Sequence changes in a minibinder against GreA

The site on the transcription elongation factor GreA from Spirochaetota posed a mixed chemical problem. Much of it was loop, where exposed backbone groups lay among aliphatic and charged side chains, and a helical binder had to cover the nonpolar surface without stranding the polar groups beside it. Every structure and binding effect described here was predicted by computation, and none was measured.

The target sequence: MNVTPITQKGYDKLRSKLTDLNNELKELPKIIGAAREKGDLKENAEYHAAREKQGLLNAHITKINSDLARARVIDPKALPQDTVTFGKVVTLTDLASQEIQTYHIVGPAETEFFKHGLSMHSELAKALLAKKKGDQITVIVPSGKNQYKIEEVSVI

The starting binder, 63 residues long: MSEEELLRKMAEEFFRLLREQIEQIKELAERGEIDLEDISEDQIEMILLSIMKIVMKRAKAQQ

Modelled complex:
Amino acid sequence: MNVTPITQKGYDKLRSKLTDLNNELKELPKIIGAAREKGDLKENAEYHAAREKQGLLNAHITKINSDLARARVIDPKALPQDTVTFGKVVTLTDLASQEIQTYHIVGPAETEFFKHGLSMHSELAKALLAKKKGDQITVIVPSGKNQYKIEEVSVI
Amino acid sequence: MSEEELLRKMAEEFFRLLREQIEQIKELAERGEIDLEDISEDQIEMILLSIMKIVMKRAKAQQ
């Protein structure tokens, strides 16, 4: 079984987004019907736009339902504190450029709800998992190898 | 080191880390930061997986 964690914040935001999308979807049949009855070129464009939006909303709702079904709410405070796990904020130094980067390691379905949210399933996060402050990691990218030093690990 | 000896050391490390994690959770509960009755089966599974990943990474570093 593959555990797919999500924070309580991310779970609540997904549920709220699902409600908003369902409400938006409920209004489209009325808009589509009205546009169809007008019959000029402009009204045909509105009809087609509304039908496209309906399809996009249905697809988005389906994805969110799938994400919620696989999600397991995990409290980051109750995970090992000194290592990179789900639910940590990680500060990195890029060893080539000396640039500082900060990421929030979160579940794949909730990344958009966090500043610099990074899916725990991403290649960068995989290289960071189980590491601690002071460790160096290497991430292989198409352009070569990026090397980072972990400067700080804290709970979100 | 033999495969059997490595596995025995990994098991010992796993249980040491688990014991440490249990104490951390007790401290959090005493401070009111978590509620022990709210710890789900999913939470426990994630704790165990996290500890196992740490143990595996440490075992690889020793080779």
């Amino acid at each position: 079984m593959n555990v797919t964690p999500i924070t309580q914040k991310g779970y609540d935001k997904l549920r709220s987004k699902l409600t908003d999308l369902n409400n938006e979807l409920k209004e489209l049949p009325k808009i589509i019907g009205a546009a169809r009855e007008k019959g000029d070129l402009k009204e045909n464009a509105e009809y087609h736009a509304a039908r496209e939006k309906q399809g996009l909303l249905n697809a988005h709702i389906t994805k969110i339902n799938s994400d919620l079904a696989r999600a397991r709410v995990i409290d980051p405070k109750a995970l090992p504190q000194d290592t990179v796990t789900f639910g940590k904020v990680v500060t990195l130094t890029d060893l080539a450029s000396q640039e500082i980067q900060t990421y929030h390691i979160v579940g794949p379905a909730e990344t958009e709800f966090f500043k610099h949210g990074l899916s725990m399933h991403s290649e960068l996060a995989k290289a960071l998992l189980a590491k601690k402050k002071g460790d160096q990691i290497t991430v292989i990218v198409p352009s070569g190898k990026n090397q980072y030093k972990i400067e700080e690990v804290s709970v979100i | 080191m033999s495969e059997e000896e490595l596995l025995r050391k990994m098991a010992e490390e796993f249980f040491r880390l688990l014991r440490e994690q249990i104490e951390q959770i007790k401290e959090l509960a005493e401070r009111g930061e978590i509620d022990l009755e709210d710890i789900s089966e999913d939470q426990i599974e994630m704790i165990l997986l996290s500890i196992m990943k740490i143990v595996m990474k440490r075992a690889k570093a020793q080779q």

In the starting model, Gln21 and Gln24 of the binder's first helix hydrogen-bonded to the backbone of target Ala78 and Leu79. The second helix ran from target Arg72, which paired with binder Asp42 and Glu45, past target Ile74 and Pro80 to Ala130. A script chose the changes, and each variant was compared with its parent sequence, the best design up to that point.

1. K53M replaced a lysine on the second helix that only grazed target Leu129 and Ala130. Against the parent sequence, the variant won on predicted affinity, and the change was carried forward. Met53 settled against both residues, although binder Ser50 eased away from target Pro80. An uncharged, flexible side chain probably suited this aliphatic patch better than one ending in an ammonium group.

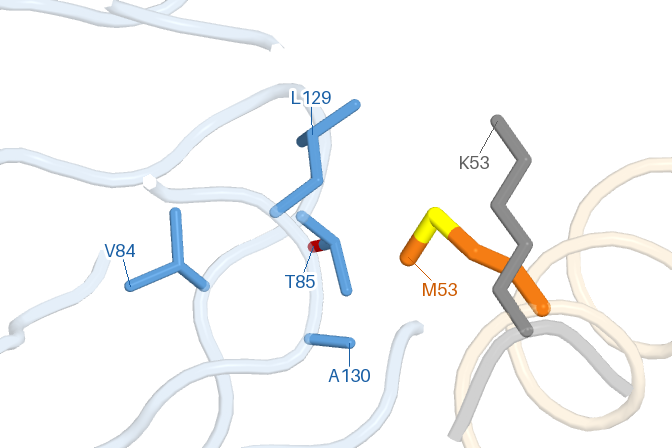
K53M near target Leu129 and Ala130, with the old side chain in gray, the new one in orange and target residues in blue. In every panel, a dashed line is a polar contact in that particular model; the discussion ignores those that don't recur across predictions.

2. L28Y/I34L/E45N changed Leu28 and the loop residue Ile34, both resting on target Lys77, along with Glu45, which had no stable partner in this parent. The comparison came out worse for the variant in predicted binding, and it was dropped. Tyr28 stayed on Lys77, Leu34 shifted to target Asp75, and Asn45 remained unengaged. Binder Met53 also lost target Ala130, but no single change could be blamed.

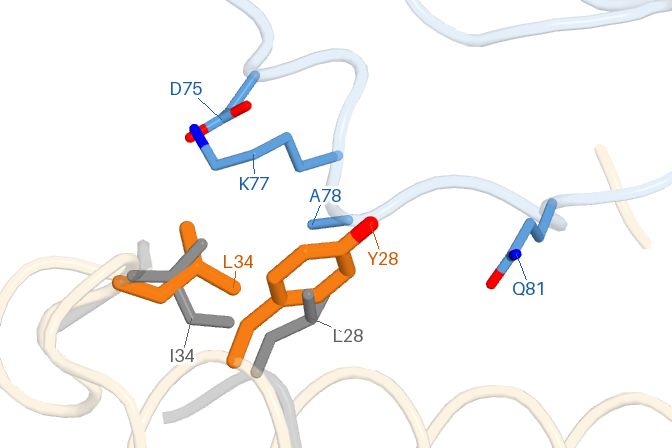
I34L and L28Y near target Asp75, Lys77 and Ala78.

3. Q43N shortened a second-helix glutamine that hydrogen-bonded to the backbone of target Asp75 and lay against Asp75 and Ala78. What it did was sharply reduce predicted binding. Asn43 kept the bond and touched target Ile74 and Asp75, but binder Gln24 traded its bonds to the backbone of target Lys77 and Leu79 for bonding to Gln81. The shorter amide may have reached its partner only by shifting the rest of the binder.

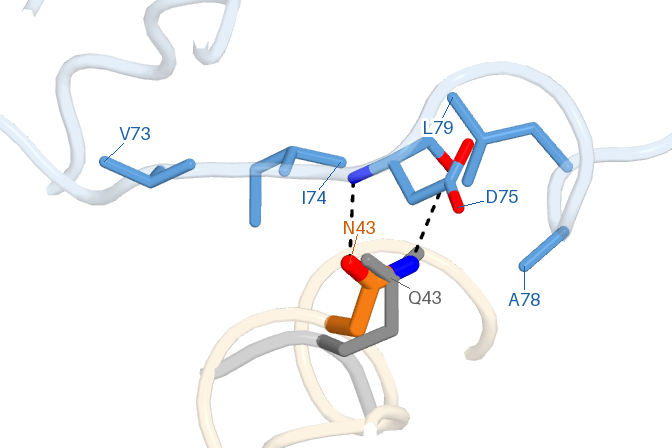
Q43N beside target Ile74, Asp75 and Ala78.

4. M46E/L49E put two acids on the second helix, where Met46 had covered target Pro5, Ile74 and Leu79 and Leu49 had made no lasting contact. According to the model, the pair probably enhanced recognition of the target, and both changes joined the parent sequence. Each glutamate formed a salt bridge with target Arg72, while binder Asp42 gave up its own. Glu46 still lay against Pro5 and Ile74, so the pair plausibly added charge complementarity at little cost in packing.

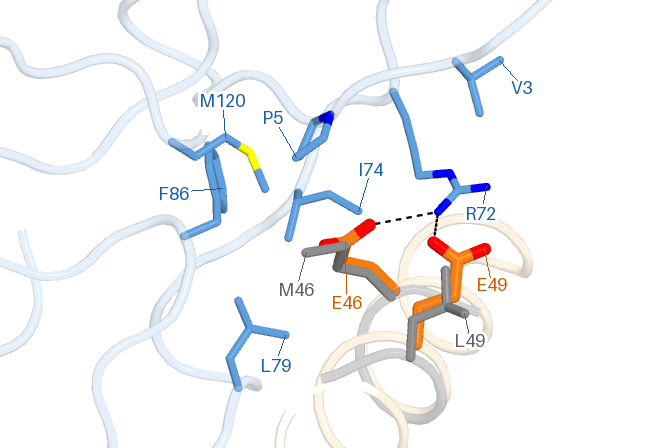
M46E and L49E with target Pro5, Arg72, Ile74 and Leu79.

5. E45K/S50I/K57L replaced Glu45, now paired with target Arg72; Ser50, which skimmed target Leu79, Pro80 and Thr85; and Lys57, which bonded to the backbone of target Lys126 and lay across Leu129 and Ala130. The variant was predicted to bind far more weakly than its parent. Lys45 found no partner, Ile50 met Leu79 and Thr85, and Leu57 kept the packing without the hydrogen bond. Binder Gln43 also moved from the backbone of target Asp75 to that of Val73. The polar losses together may have outweighed the added packing.

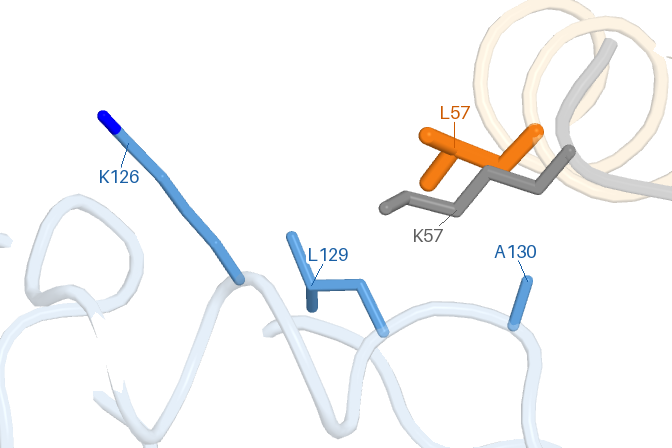
K57L against target Lys126, Leu129 and Ala130.

6. E46S/M53Q/K57R altered Glu46, on target Pro5, Ile74 and Arg72, together with Met53 and Lys57, both on target Leu129 and Ala130. Of the two sequences, the better predicted binder was the parent, by a wide margin. The variant could not be placed reliably on the target, so its contacts were unknown. Removing an acid near Arg72 while making position 53 polar may have weakened separate parts of the interface at once.

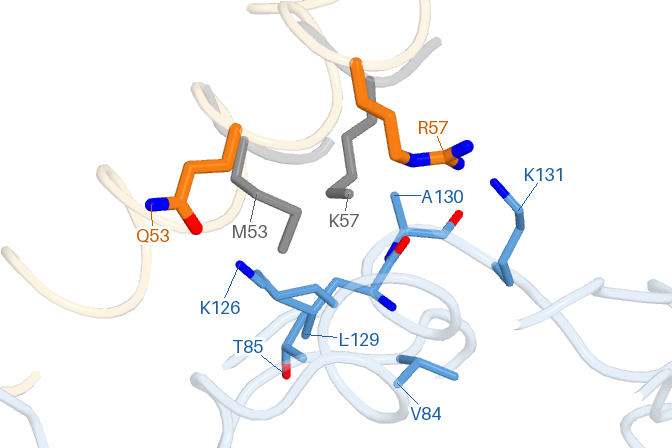
K57R and M53Q, laid onto the parent's pose, near target Lys126, Leu129 and Ala130.

7. Q24F put an aromatic ring in place of the first-helix amide that bonded to the backbone of target Leu79 and Gln81. Against the parent sequence, it lost heavily on predicted affinity, and no dependable binding geometry emerged. A phenyl ring cannot make those hydrogen bonds, and its bulk probably fitted poorly against the loop.

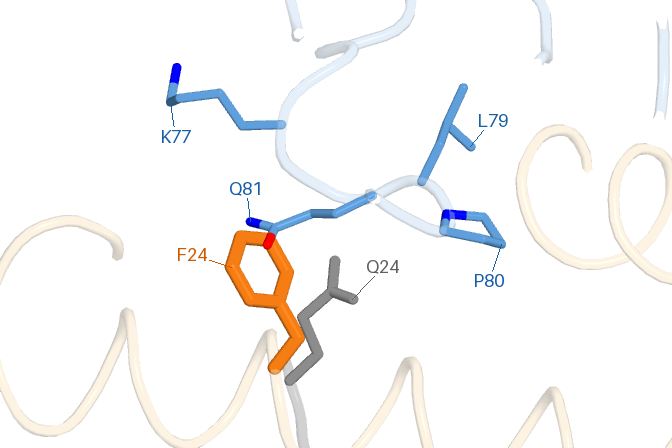
Q24F, laid onto the parent's pose, beside target Leu79, Pro80 and Gln81.

8. Q43E/M53E introduced acids at Gln43, which bonded to the backbone of target Asp75, and at Met53, which rested on target Leu129 and Ala130. The computed result was far worse than the parent's, with no trustworthy complex. Glu43 might have been repelled by Asp75, and Glu53 would have brought charge onto a nonpolar patch, but the effects were not separated.

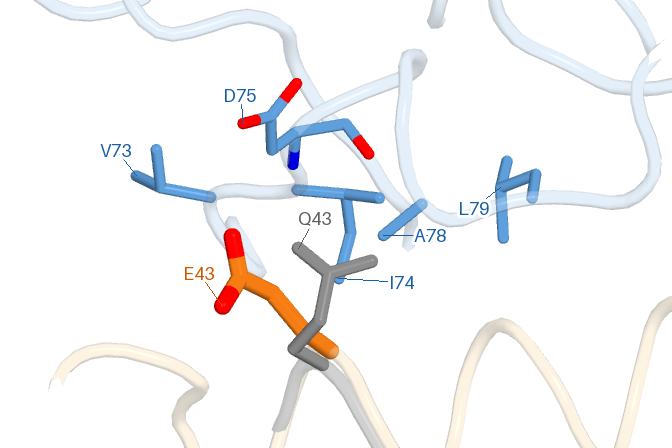
Q43E, laid onto the parent's pose, near target Ile74, Asp75 and Ala78.

9. E23R/Q24N reversed the charge of Glu23, which had no regular target contact, and shortened Gln24, the partner of the target backbone at Leu79 and Gln81. In essence, this left predicted binding as it was, and the parent was retained. Arg23 stayed free, and Asn24 only brushed Gln81. The glutamine's bonds therefore seemed dispensable, which pointed to bulk or lost polarity as the trouble with phenylalanine.

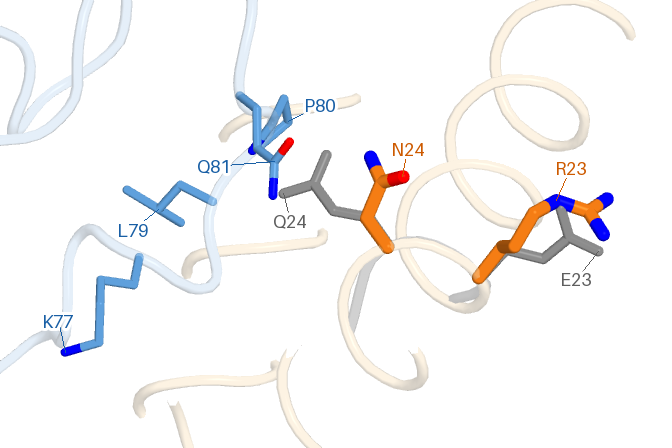
Q24N and E23R with target Leu79, Pro80 and Gln81.

10. E46K reversed the charge of the glutamate that paired with target Arg72 and lay on Pro5 and Ile74. In the model, this probably impaired recognition severely, and the binder had no well-defined position. Repulsion between the new lysine and Arg72 was the simplest explanation, since both methionine and glutamate had been accommodated here.

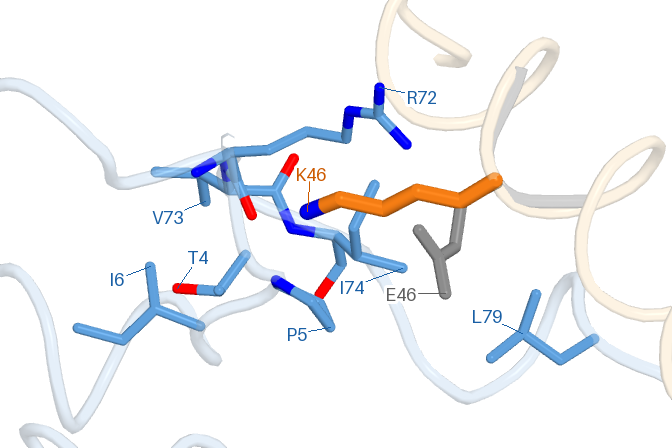
E46K, laid onto the parent's pose, near target Pro5, Arg72 and Ile74.

11. S50I, this time alone, enlarged the serine that sat at the edge of contact with target Leu79, Pro80 and Thr85. The variant was expected to bind more weakly than the parent. Ile50 pressed against Leu79 and Thr85, and binder Ile25, Leu28 and Ile47 gained contacts with the target, but Gln43 lost its hold on target Asp75 and Ala78. The larger side chain apparently reseated the binder in a way that did not pay in this sequence.

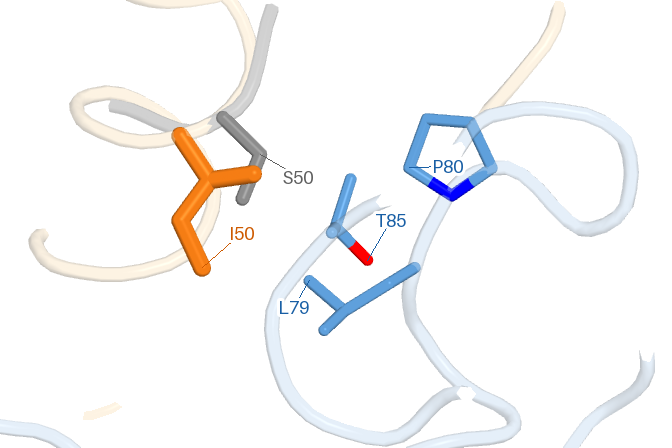
S50I among target Leu79, Pro80 and Thr85.

12. Q24E/I47P changed Gln24, bonded to the backbone of target Leu79 and Gln81, and Ile47, which touched target Ala78. Of the two, the parent was by far the better binder in the prediction, and the variant's placement was unresolved. Proline probably disturbed the second helix, and a carboxylate at position 24 could not have donated hydrogen bonds as the amide could. Either might have been enough.

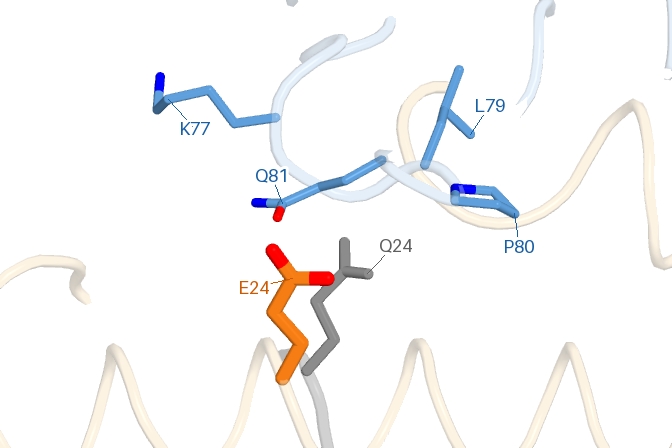
Q24E, laid onto the parent's pose, beside target Leu79, Pro80 and Gln81.

13. A61E added an acid near the binder's C terminus, where alanine had made no consistent contact. The variant tied with the parent sequence on predicted affinity and was not kept. Glu61 did form a salt bridge with target Lys131, but an ion pair at the rim probably gained little over leaving both groups in water.

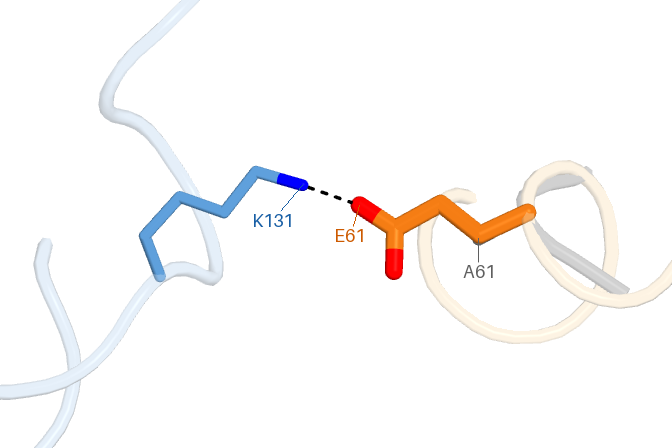
A61E with target Lys131.

14. Q43R/E46Q/E49Y replaced the glutamine on target Ile74, Asp75 and Ala78, plus two of the glutamates paired with target Arg72. Modelled binding came out much worse than the parent's, and no credible arrangement was found. Removing those acids while adding a positive charge nearby probably spoiled the electrostatic match, although the bulkier side chains could also have contributed.

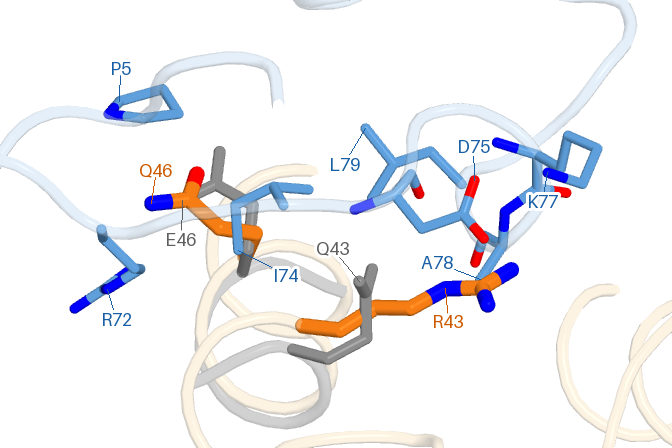
Q43R and E46Q, laid onto the parent's pose, near target Arg72, Ile74 and Asp75.

15. Q21S/Q24N/S50I shortened Gln21, which bonded to the backbone of target Ala78 and covered Leu79 and Pro80, and Gln24, which bonded to that of Leu79 and Gln81. It also enlarged Ser50, loosely placed near target Leu79 and Thr85. What the combination did was boost predicted binding, and it became the parent sequence. Ser21 and Asn24 bonded to the backbone of Ala78 and Leu79, respectively, and Ile50 lay on Leu79 and Thr85. Binder Leu17 and Glu20 now reached target Pro80, with Glu20 also bonding to the Gln81 backbone, though binder Gln43 again released target Asp75. Since S50I alone had hurt and Q24N had been neutral alongside E23R, context evidently mattered. Shorter side chains may have let the first helix approach the loop and accommodate Ile50, but Q21S was never tested alone.

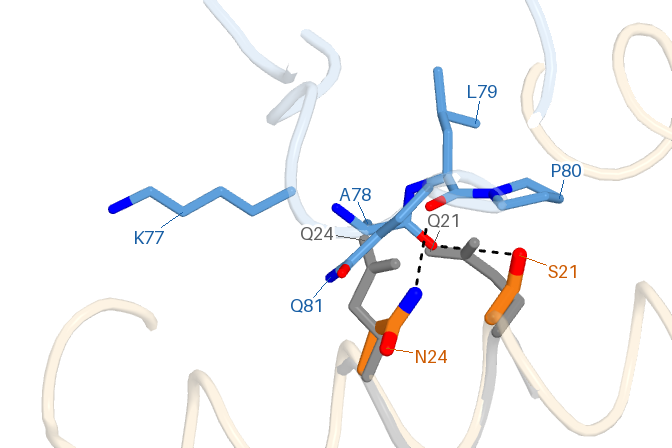
Q24N and Q21S near target Ala78, Leu79 and Pro80, with the old binder laid onto the new pose.

16. R58Y replaced a second-helix arginine that hydrogen-bonded to target Thr83 and the backbone of Ala130, while lying close to the positive charge of target Lys132. By the model's account, the change probably impaired recognition greatly, leaving no reliable docking geometry. The arginine's reach and hydrogen-bond donors seemed to be worth more than any relief from repulsion.

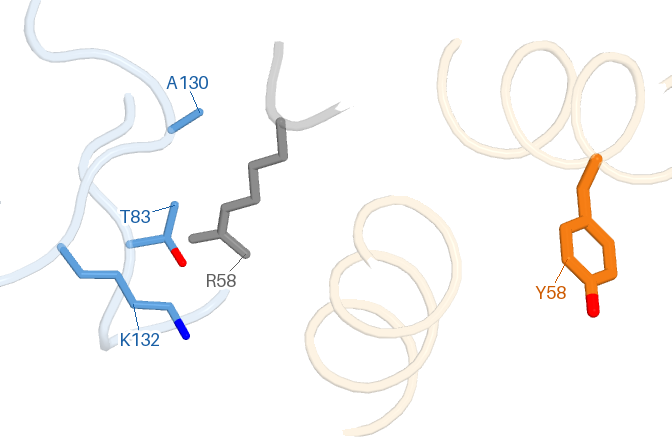
R58Y, laid onto the parent's pose, near target Thr83, Ala130 and Lys132.

17. I34M changed a residue in the binder's loop that made only glancing contact with target Asp75. Variant and parent were predicted to bind about equally, so the parent stayed. Met34 rested more fully on Asp75, but nonpolar contact with a charged surface residue presumably offered little.

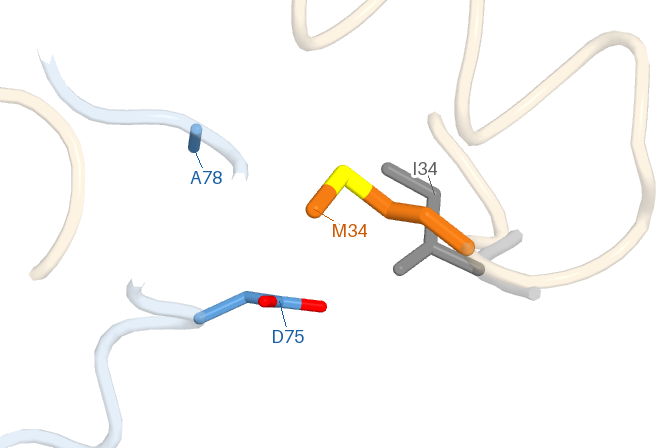
I34M near target Asp75 and Ala78.

18. S21G/L28Q/E46D altered Ser21, bonded to the backbone of target Ala78; Leu28, on target Lys77 and Ala78; and Glu46, on target Pro5 and Ile74. Of the two, the parent was much the better predicted binder. Gly21 lost the hydrogen bond, Gln28 kept only Lys77, and Asp46 left Pro5 and paired with target Arg72 as binder Asp42 lost that salt bridge. Thinner packing and a helix loosened by glycine were plausible causes, though the changes could not be weighed individually.

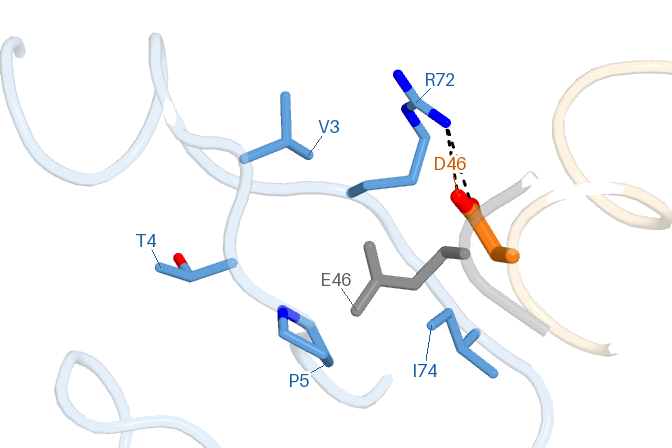
E46D with target Pro5, Arg72 and Ile74.

19. I50P/K57R changed Ile50, on target Leu79 and Thr85, and Lys57, which bonded to the backbone of target Lys126 and lay over Leu129 and Ala130. Against the parent sequence, the variant lost on predicted affinity. Pro50 kept only Thr85, while Arg57 added a bond to the Leu129 backbone but no longer lay against that residue. Binder Ile54 and Arg58 also lost some packing, which suggested that proline had distorted the helix, although the arginine's share was unknown.

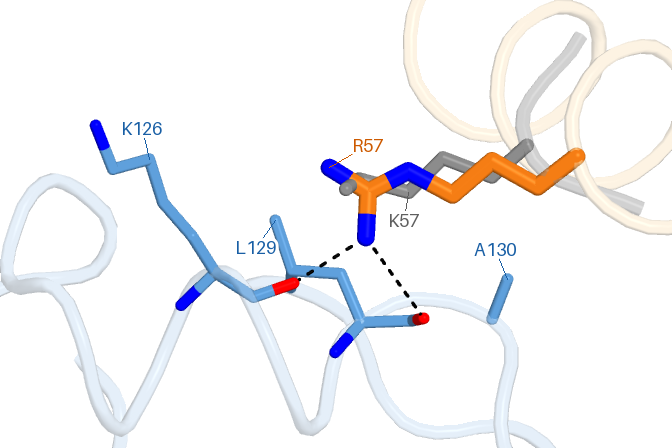
K57R beside target Lys126, Leu129 and Ala130.

The best design overall was variant 15, which carried Q21S/Q24N/M46E/L49E/S50I/K53M. It was predicted to bind far better than the starting design, and its interface was modelled with confidence.

Its sequence: MSEEELLRKMAEEFFRLLRESIENIKELAERGEIDLEDISEDQIEEILEIIMMIVMKRAKAQQ

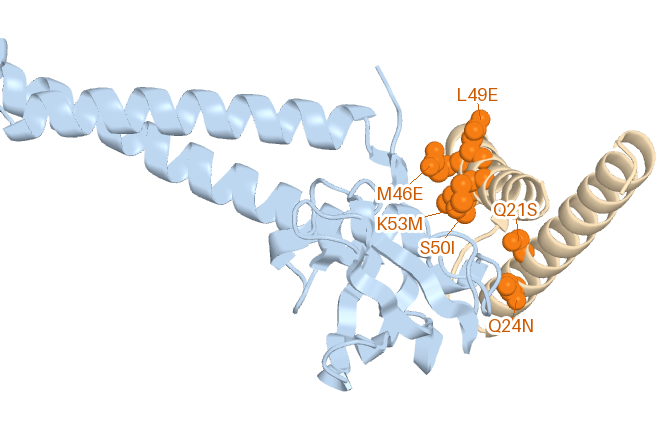
The final complex, with the target in pale blue, the binder in pale orange and the side chains that differ from the start as orange spheres.

On the binder's first helix, the predictions favored short polar side chains at positions 21 and 24, bonded to the backbone of target Ala78 and Leu79, when these came together with isoleucine at 50. Binder Leu17, Glu20, Ile25 and Leu28 supplied the surrounding contacts, and Glu33 in the loop paired with target Lys77.

On the second helix, they favored an acidic surface facing target Arg72, with glutamates at 46 and 49, although in the final model Asp42 held the salt bridge and Glu46 lay on target Pro5 and Ile74. Position 43 did best with the full reach of glutamine to the target backbone. Nonpolar side chains at 47, 50, 53 and 54 covered target Ile74, Leu79, Thr85, Leu129 and Ala130, and long hydrogen-bond donors, Lys57 and Arg58, secured the far end.

The predictions argued most directly against lysine at 46, phenylalanine at 24, asparagine at 43, tyrosine at 58, and isoleucine at 50 without the accompanying first-helix changes. Proline or glycine within the helices, and glutamine or glutamate at 53, also appeared only in poorer variants, though always with other changes. Extra contacts at the rim, from positions 34 and 61, brought no predicted gain.